Mutating a nanobody against a RelE/ParE family toxin

The target was a RelE/ParE family toxin from a type II toxin-antitoxin system of a Betaproteobacteria bacterium. The binding site ran across two helices and the neighbouring N-terminal strand, combining hydrophobic side chains with charged ones.

Target sequence: MTRRVILRERAQNDLRSAFEWYESQRRGLGEAFLAAVGERLESIAAFPNANPVIWREMRRAIVSRFPYLVFYIPKAERIDVLAVLHHARNPADWPSR

Starting nanobody sequence: QVQLQESGGGLVQAGGSLRLSCAASGNISSVKAMGWYRQAPGKERELVASITRGGSTNYADSVKGRFTISRDNAKNTVYLQMNSLKPEDTAVYYCAASLLILRNADGTIDGGIAYWGQGTQVTVSS

Co-folded model of the target and the binder:
């Protein structure tokens, strides 16, 4: 049974901001971005420990075809997605909790 | 970008009814689900009802049988019909829109809210 995936507030805002930026570049590109994120979240739900740990229990997964990273913590009952960030972002901006 | 505009809130006596409306505008083709959340003073915001683009609905246990969510796709508007209102339903009600539906959700918009309305006050007097 796959664990429930929960997007925390920062991750929600990250998705919206990236979506709006991609849509401003080309109509439909934001939708493609969201589809790629959805695919990654399904993979995370199925194989929560497949991606490398980068700090304590926080793991980092790559979004296919887009230069974005998903930061998440697999917990006993659920998986918390903390942020979705462009891979060029300063590591100081990465979530720490 | 999506903008959400709530209307229909107000003051009503216990046992009464209200109908909330939420009109969506902007880049609405990417919205996968819409819903209503509420927040009472001193409490966390909680899901009340949600509806997907395909028509699947979900309700909080506390409102099942009393509230009905519906969608008019031609008007890009979601409605919340609230019947048999109780003082415990007093809260600010927020319209919400999601760009992503998580597979494991039983119709709830779990953490996937991209856009929020400004909120509309519902007050149920005893």
């Amino acid at each position: 049974m796959t664990r429930r995936v929960i997007l925390r507030e920062r991750a929600q805002n990250d998705l919206r901001s990236a979506f709006e930026w991609y849509e401003s570049q080309r109509r439909g590109l934001g939708e493609a971005f969201l589809a790629a994120v959805g695919e990654r979240l399904e993979s995370i739900a199925a194989f929560p420990n497949a991606n490398p740990v980068i700090w304590r229990e926080m793991r980092r997964a790559i979004v296919s075809r887009f230069p974005y990273l998903v930061f998440y913590i697999p917990k006993a009952e659920r998986i918390d997605v903390l942020a979705v960030l462009h891979h060029a972002r300063n590591p100081a901006d990465w979530p720490s909790r | 970008q999506v903008q959400l505009q709530e209307s229909g809130g107000g003051l009503v006596q216990a046992g009464g009814s209200l109908r909330l409306s939420c009109a969506a505008s902007g880049n609405i083709s990417s919205v996968k689900a819409m819903g209503w959340y509420r927040q009472a003073p001193g409490k966390e915001r909680e899901l009340v009802a949600s509806i997907t683009r395909g028509g699947s609905t979900n309700y909080a246990d506390s409102v099942k049988g009393r509230f009905t969510i519906s969608r008019d796709n031609a008007k890009n508007t979601v409605y919340l019909q609230m019947n048999s209102l109780k003082p415990e339903d007093t809260a600010v009600y927020y319209c919400a829109a999601s760009l992503l539906i998580l597979r494991n959700a039983d119709g709830t918009i779990d953490g996937g809210i991209a856009y929020w309305g400004q909120g509309t006050q519902v007050t149920v007097s005893s």

Residues were numbered sequentially along each chain, without an antibody numbering scheme. All structures and binding effects were computed and would need to be confirmed by experiment.

In the starting model, the nanobody's CDR1 loop met the target's F19, E23 and E31. Its long CDR3 loop reached from the target's R4 and V5, across L34 and L41, to Q12, R16 and E20. Every mutation below was made in the nanobody, and each design was built from and compared with the running best, initially the starting sequence.

1. S30Y + L99Q, written below in the form S30→Y + L99→Q, decreased predicted affinity sharply. In CDR1, S30 had touched the target's F19 and hydrogen-bonded to E31, while L99 in CDR3 had rested against F19 and L34. The variant could not be placed reliably. A bulky tyrosine may have crowded the site, or polar glutamine may have suited the hydrophobic surface poorly.

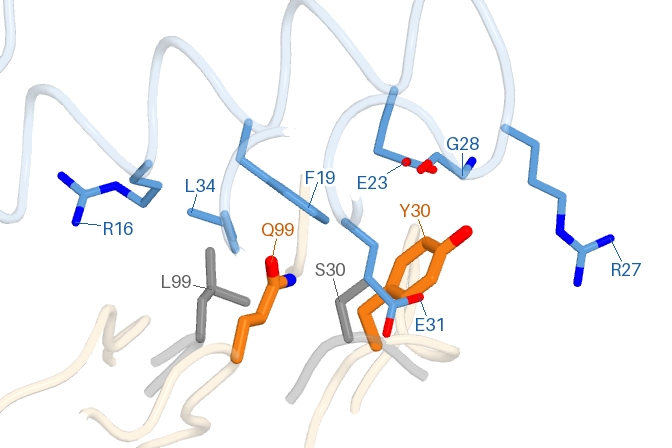
S30→Y + L99→Q near target residues including F19, E31 and L34, with old side chains gray, new ones orange and the target's residues blue. Only one of the repeated predictions is pictured each time, with dashes for its possible hydrogen bonds; the text goes by what most predictions agree on, which may be fewer bonds.

2. With K32→Y + L102→V, the design underperformed in silico. K32 had formed a salt bridge with the target's E31, and L102 had lain against its V5 and L41. No dependable binding mode emerged. Tyrosine lacks lysine's charge and valine lacks leucine's reach, so either mutation could have been responsible.

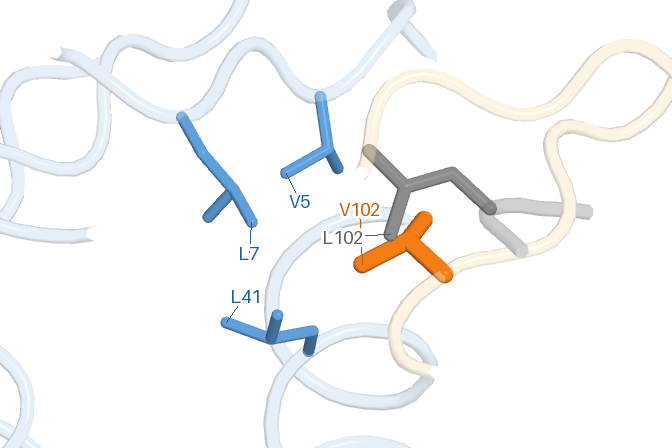
L102→V beside the target's V5, L7 and L41.

3. T108→S + I109→P improved the modelled interface and became the running best. T108's hydrogen bond to the target's R4 disappeared, and neither S108 nor P109 kept a steady contact, just as I109 had not. Farther along CDR3, the binder's I113 gained packing against Q12 and L15, while its A114 lost packing against R16. The benefit therefore seemed indirect, perhaps because proline restricted the backbone and resettled the loop, although serine's share was not separated.

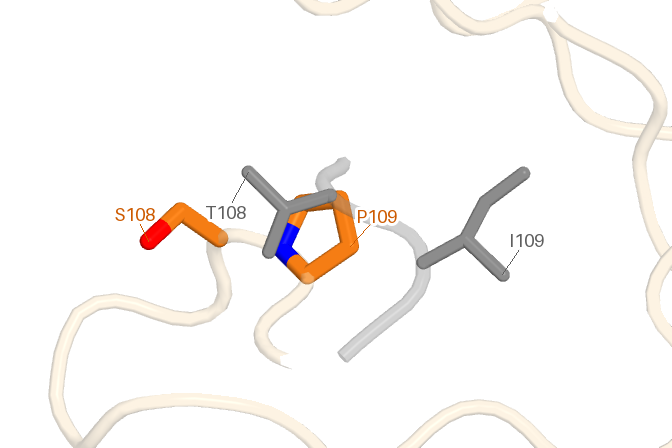
T108→S + I109→P, with the old binder overlaid on the new pose and no target residue near enough to draw.

4. L99→V + D110→Y + I113→L increased predicted affinity, and all three mutations were carried into the new running best. V99 kept the target's L34 but released F19, which the binder's Y115 picked up. Y110 gave up a salt bridge with R4, instead lying against R4 and V5 and hydrogen-bonding to the V5 backbone, while the binder's N104 gained a hydrogen bond to R4. L113 retained Q12, L15 and R16 and traded L7 for L34, and the binder's L102 also lost L7. The combination may have fitted the nonpolar surface better.

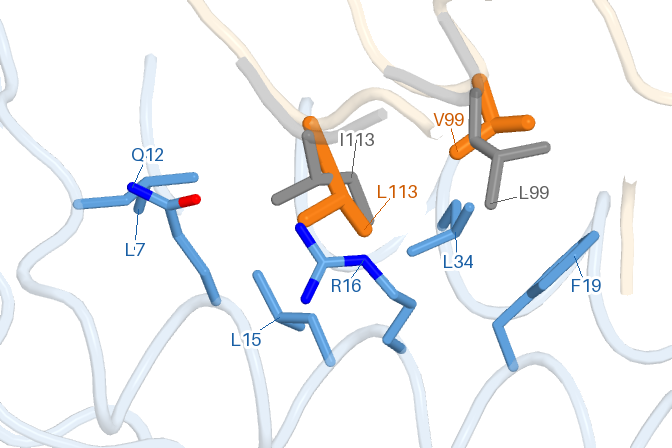
I113→L and L99→V among the target's L7, Q12, L15, R16, F19 and L34.

5. L100→N + N104→R underperformed design 4 by a wide margin in silico. L100 had only grazed the target's L34, V37, G38 and L41, and N104 had hydrogen-bonded to R4. The new arrangement was uncertain, but asparagine would bring polarity to a hydrophobic patch, and arginine would set one positive charge beside another.

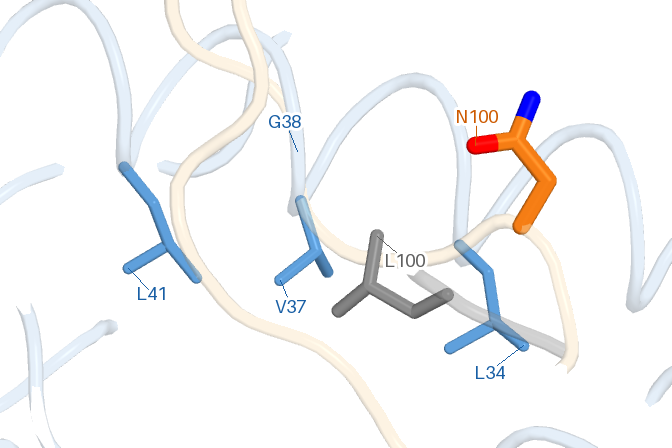
L100→N overlaid on the earlier pose, near the target's L34, V37, G38 and L41.

6. After K32→N + V99→L + Y110→D, the modelled interface deteriorated severely. Positions 99 and 110 returned to their starting residues, replacing the valine that met the target's L34 and the tyrosine that met R4 and V5. Neutral asparagine could not reproduce K32's salt bridge with E31, which may help explain why no trustworthy complex was obtained.

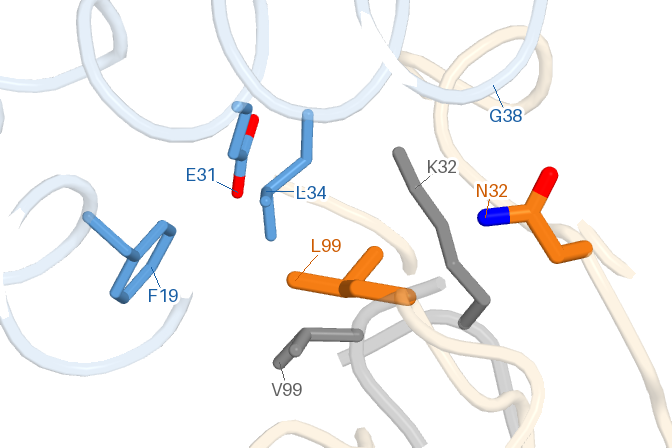
V99→L and K32→N near the target's F19, E31, L34 and G38.

7. L100→F + L102→V + A114→K greatly decreased predicted affinity. L100 had skirted the target's L34 to L41 stretch, L102 had met V5 and L41, and A114 had made a backbone hydrogen bond to R16. With the binding mode unresolved, crowding by phenylalanine, lost reach at 102 and repulsion between lysine and R16 all remained possible causes.

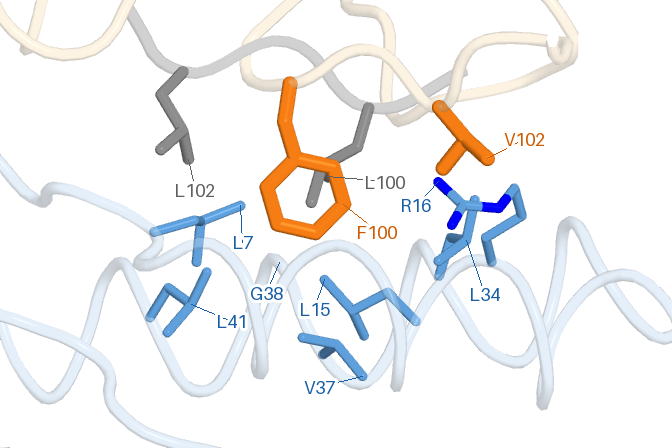
L100→F and L102→V near target residues including L7, L34, V37 and L41.

8. The design carrying L100→R + L102→W strongly underperformed in silico. The nanobody shifted, with R100 touching the target's A35 and W102 leaving V5 to spread over L7, L15, L34, V37, G38 and L41. The binder's S30 gained a hydrogen bond to E31 and its V99 moved from L34 to F19, but N104 and Y110 both lost R4. Broad contact by a large side chain apparently did not repay the disturbance elsewhere.

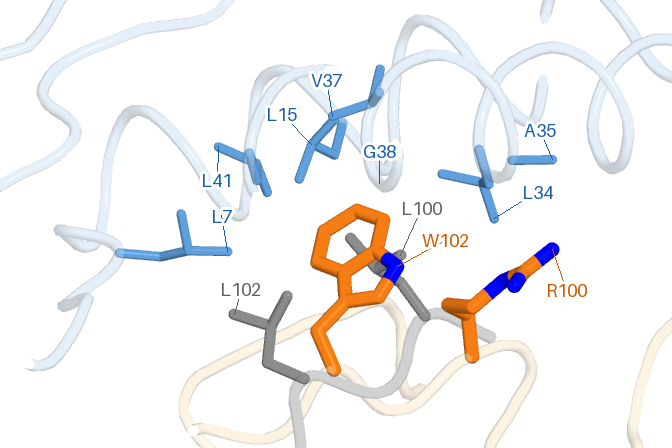
L102→W and L100→R among target residues including L7, L15, L34, A35 and L41.

9. L102→F + Y110→E caused a large decrease in predicted affinity. F102 kept the target's V5 and L41 and added G38 and E42. E110 formed a salt bridge with R4 but lost tyrosine's packing and its bond to the V5 backbone. The binder's N104 switched from R4 to that backbone, and Y115 lost packing against E20. Charge pairing may have been a poor substitute for the aromatic ring, though F102 could also have contributed.

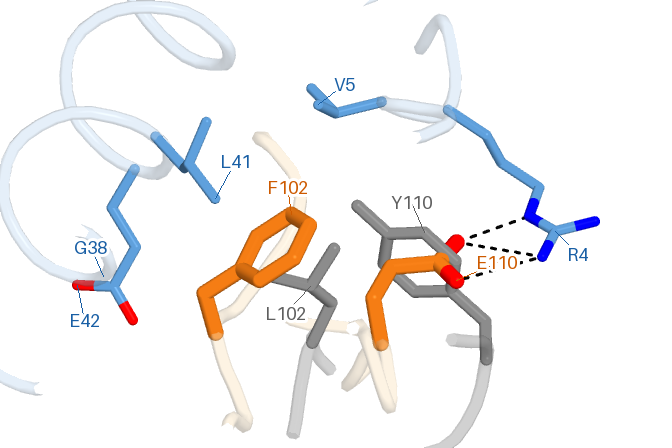
L102→F + Y110→E beside the target's R4, V5, G38, L41 and E42.

10. With N27→S + Y115→H, the modelled interface deteriorated markedly. N27 had touched the target's E23, while Y115 had covered R16, F19 and E20 and hydrogen-bonded to E20. The variant had no well-defined position. Both replacements were smaller and may have fallen short of these partners.

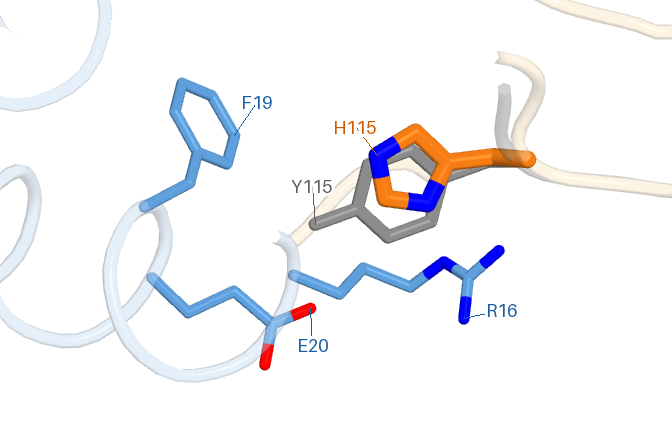
Y115→H overlaid on the earlier pose, beside the target's R16, F19 and E20.

11. L113→I + A114→P + Y115→W left the design far behind the running best in silico. I113 held the target's L15 and R16 but lost Q12 and L34, whereas P114 and W115 preserved their predecessors' contacts. Elsewhere, the binder's L102 moved from V5 to L7 and its S30 gained E31. Isoleucine branches closer to the backbone than leucine and may have fitted less well, but the contacts did not fully explain so large a drop.

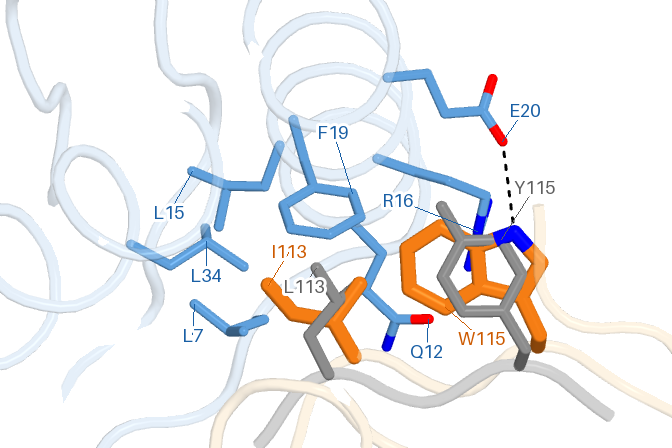
L113→I and Y115→W among target residues including Q12, L15, R16, F19, E20 and L34.

12. V99→L + Y110→D decreased predicted affinity. L99 regained the target's F19 and D110 its salt bridge with R4, but the contacts from position 110 to V5 vanished. The binder's N104 lost its bond to R4, and Y115 lost packing against F19 and E20. This reversal supported V99 and Y110 as a pair, without separating them. Design 6 differed only by also carrying K32→N, and its larger loss suggested that the lysine mattered too.

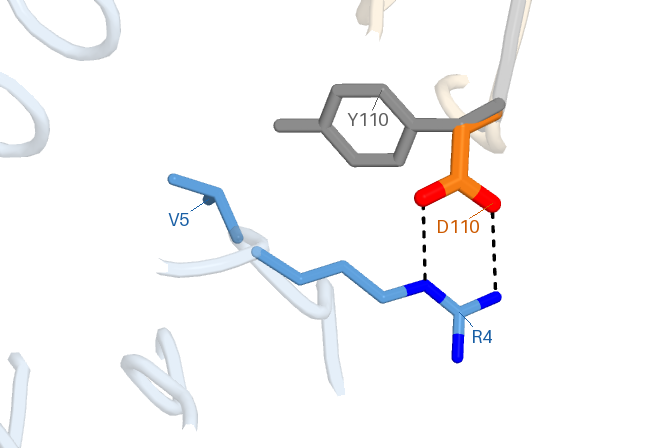
Y110→D beside the target's R4 and V5.

13. S29→V + S30→D + L113→I made the modelled interface deteriorate greatly. S29 had brushed the target's E31, S30 had met F19, and L113 had bridged Q12, L15, R16 and L34. No reliable placement was found. Aspartate near E31 could have been repelled, and isoleucine may again have altered the fit at 113.

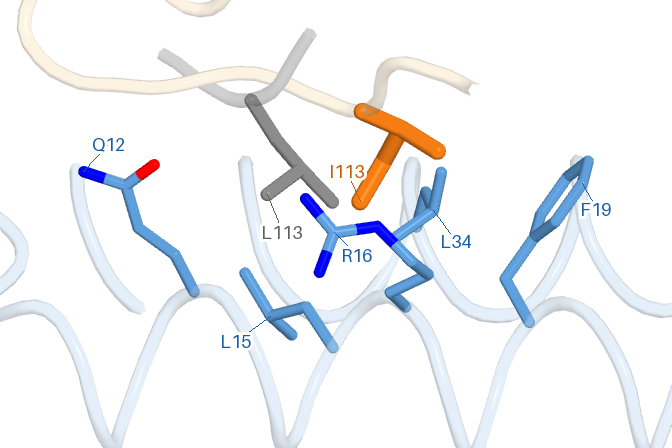
L113→I among the target's Q12, L15, R16, F19 and L34.

14. For V99→W + L113→A + Y115→K, predicted affinity decreased steeply. The nanobody adopted a different pose, in which none of the new side chains held a steady contact. The old ones had together covered the target's Q12, L15, R16, F19, E20 and L34. Adding bulk at 99 while removing hydrophobic surface at 113 and 115 probably spoiled that fit.

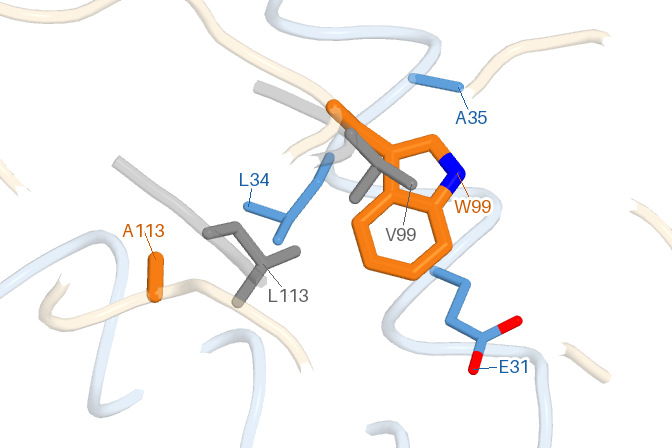
L113→A and V99→W near the target's E31, L34 and A35, with the old binder overlaid on the new pose.

15. L102→V + L113→E underperformed heavily in silico. The leucines had served separate hydrophobic spots on the target, V5 and L41 for L102, and L15 and L34 for L113. The complex could not be modelled with confidence. Burying glutamate's charge would probably be costly even with R16 nearby, and valine offered less surface.

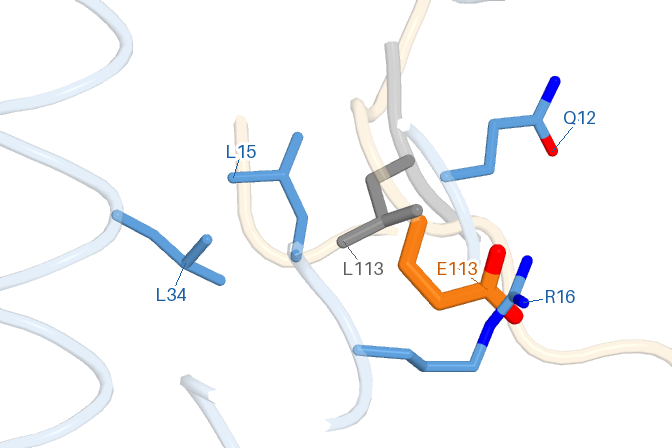
L113→E overlaid on the earlier pose, among the target's Q12, L15, R16 and L34.

16. S29→A + L113→P brought a major deterioration of the modelled interface. S29 had made only glancing contact with the target's E31, so removing L113 from between the helices was the likelier cause, although the variant's pose was uncertain. Proline lacks leucine's reach and could also bend the backbone beside A114, which had bonded to the target's R16.

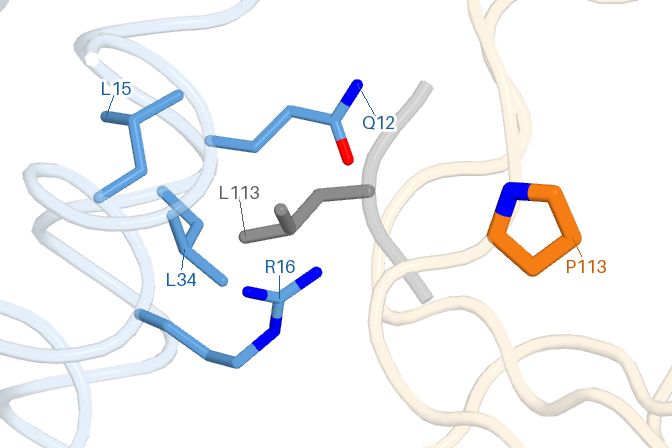
L113→P overlaid on the earlier pose, among the target's Q12, L15, R16 and L34.

17. With Y110→E + G112→I, predicted affinity decreased substantially. Y110 had engaged the target's R4 and V5, and G112 had lain just within reach of L7. No credible binding mode remained. Glutamate removed the aromatic ring, as in design 9, while isoleucine may have been too bulky or rigid to replace glycine.

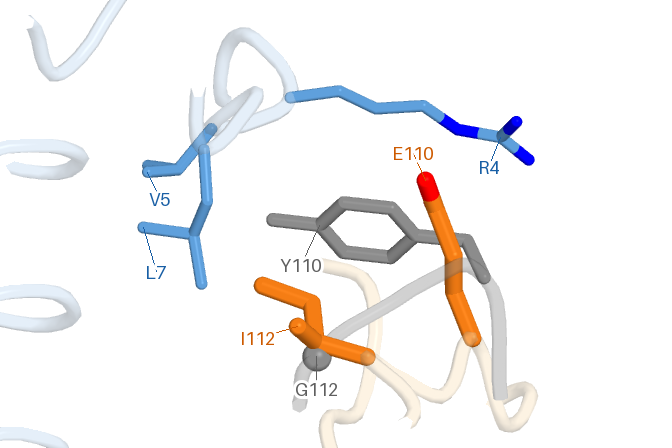
Y110→E + G112→I overlaid on the earlier pose, near the target's R4, V5 and L7.

18. L102→G + Y110→G fell far below the running best in silico. These mutations removed the side chains that had flanked the target's V5 and also reached L41 and R4. Lost packing and a more flexible CDR3 could both explain why the nanobody's position was poorly defined.

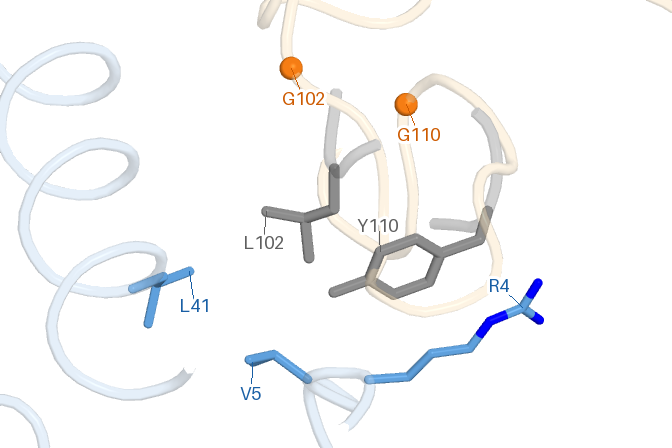
L102→G + Y110→G overlaid on the earlier pose, near the target's R4, V5 and L41.

19. Following N104→F + G112→R, the modelled interface deteriorated drastically. N104 had hydrogen-bonded to the target's R4, which a phenylalanine side chain cannot do, and arginine put a long, charged group where G112 had skimmed L7. Neither explanation could be checked, because the predicted complex was unreliable.

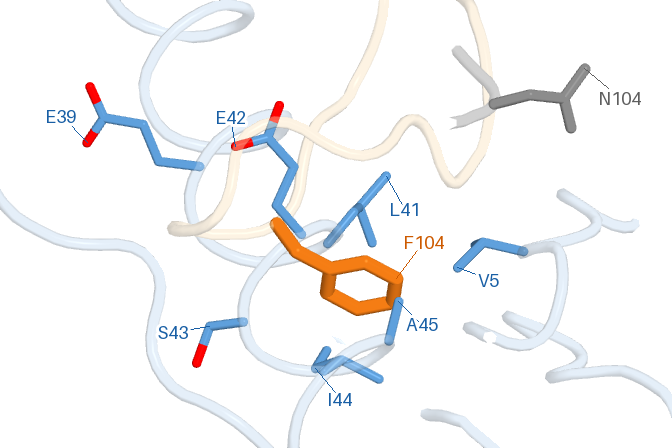
N104→F overlaid on the earlier pose, near target residues including V5, L41 and E42.

Design 4 was the best overall, carrying L99→V + T108→S + I109→P + D110→Y + I113→L. It far outperformed the starting nanobody in silico, and its interface was predicted with confidence.

Final nanobody sequence: QVQLQESGGGLVQAGGSLRLSCAASGNISSVKAMGWYRQAPGKERELVASITRGGSTNYADSVKGRFTISRDNAKNTVYLQMNSLKPEDTAVYYCAASVLILRNADGSPYGGLAYWGQGTQVTVSS

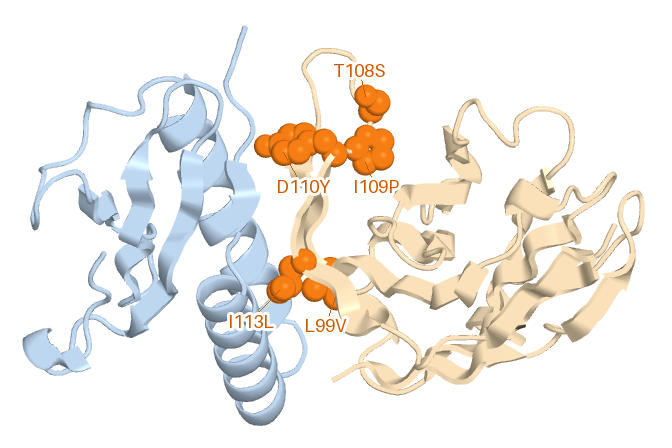
The final complex, with the target pale blue, the nanobody pale orange and the side chains that differ from the start as orange spheres.

The predictions favored moderately sized hydrophobic side chains at the centre of the interface: the binder's V99 against the target's L34, L102 against V5 and L41, and L113 against Q12, L15, R16 and L34. They favored a tyrosine at each end, with Y110 covering R4 and bonding to the V5 backbone, and Y115 covering R16 and F19 and bonding to E20. Polar support came from the binder's K32 paired with E31, N104 bonded to R4, and the A114 backbone bonded to R16. Small CDR1 residues at 27 and 30 met E23 and F19, while S108 and P109 seemed to help through loop shape.

Because mutations always came in groups, most of these preferences remained inferences. The predictions argued against removing the positive charge at 32, exchanging Y110 for an acid merely to pair with R4, shrinking or enlarging L102, and placing charged or shortened side chains at 113. They also discouraged treating lightly contacting positions such as L100 and G112 as free space, since every design that altered them had much lower predicted affinity.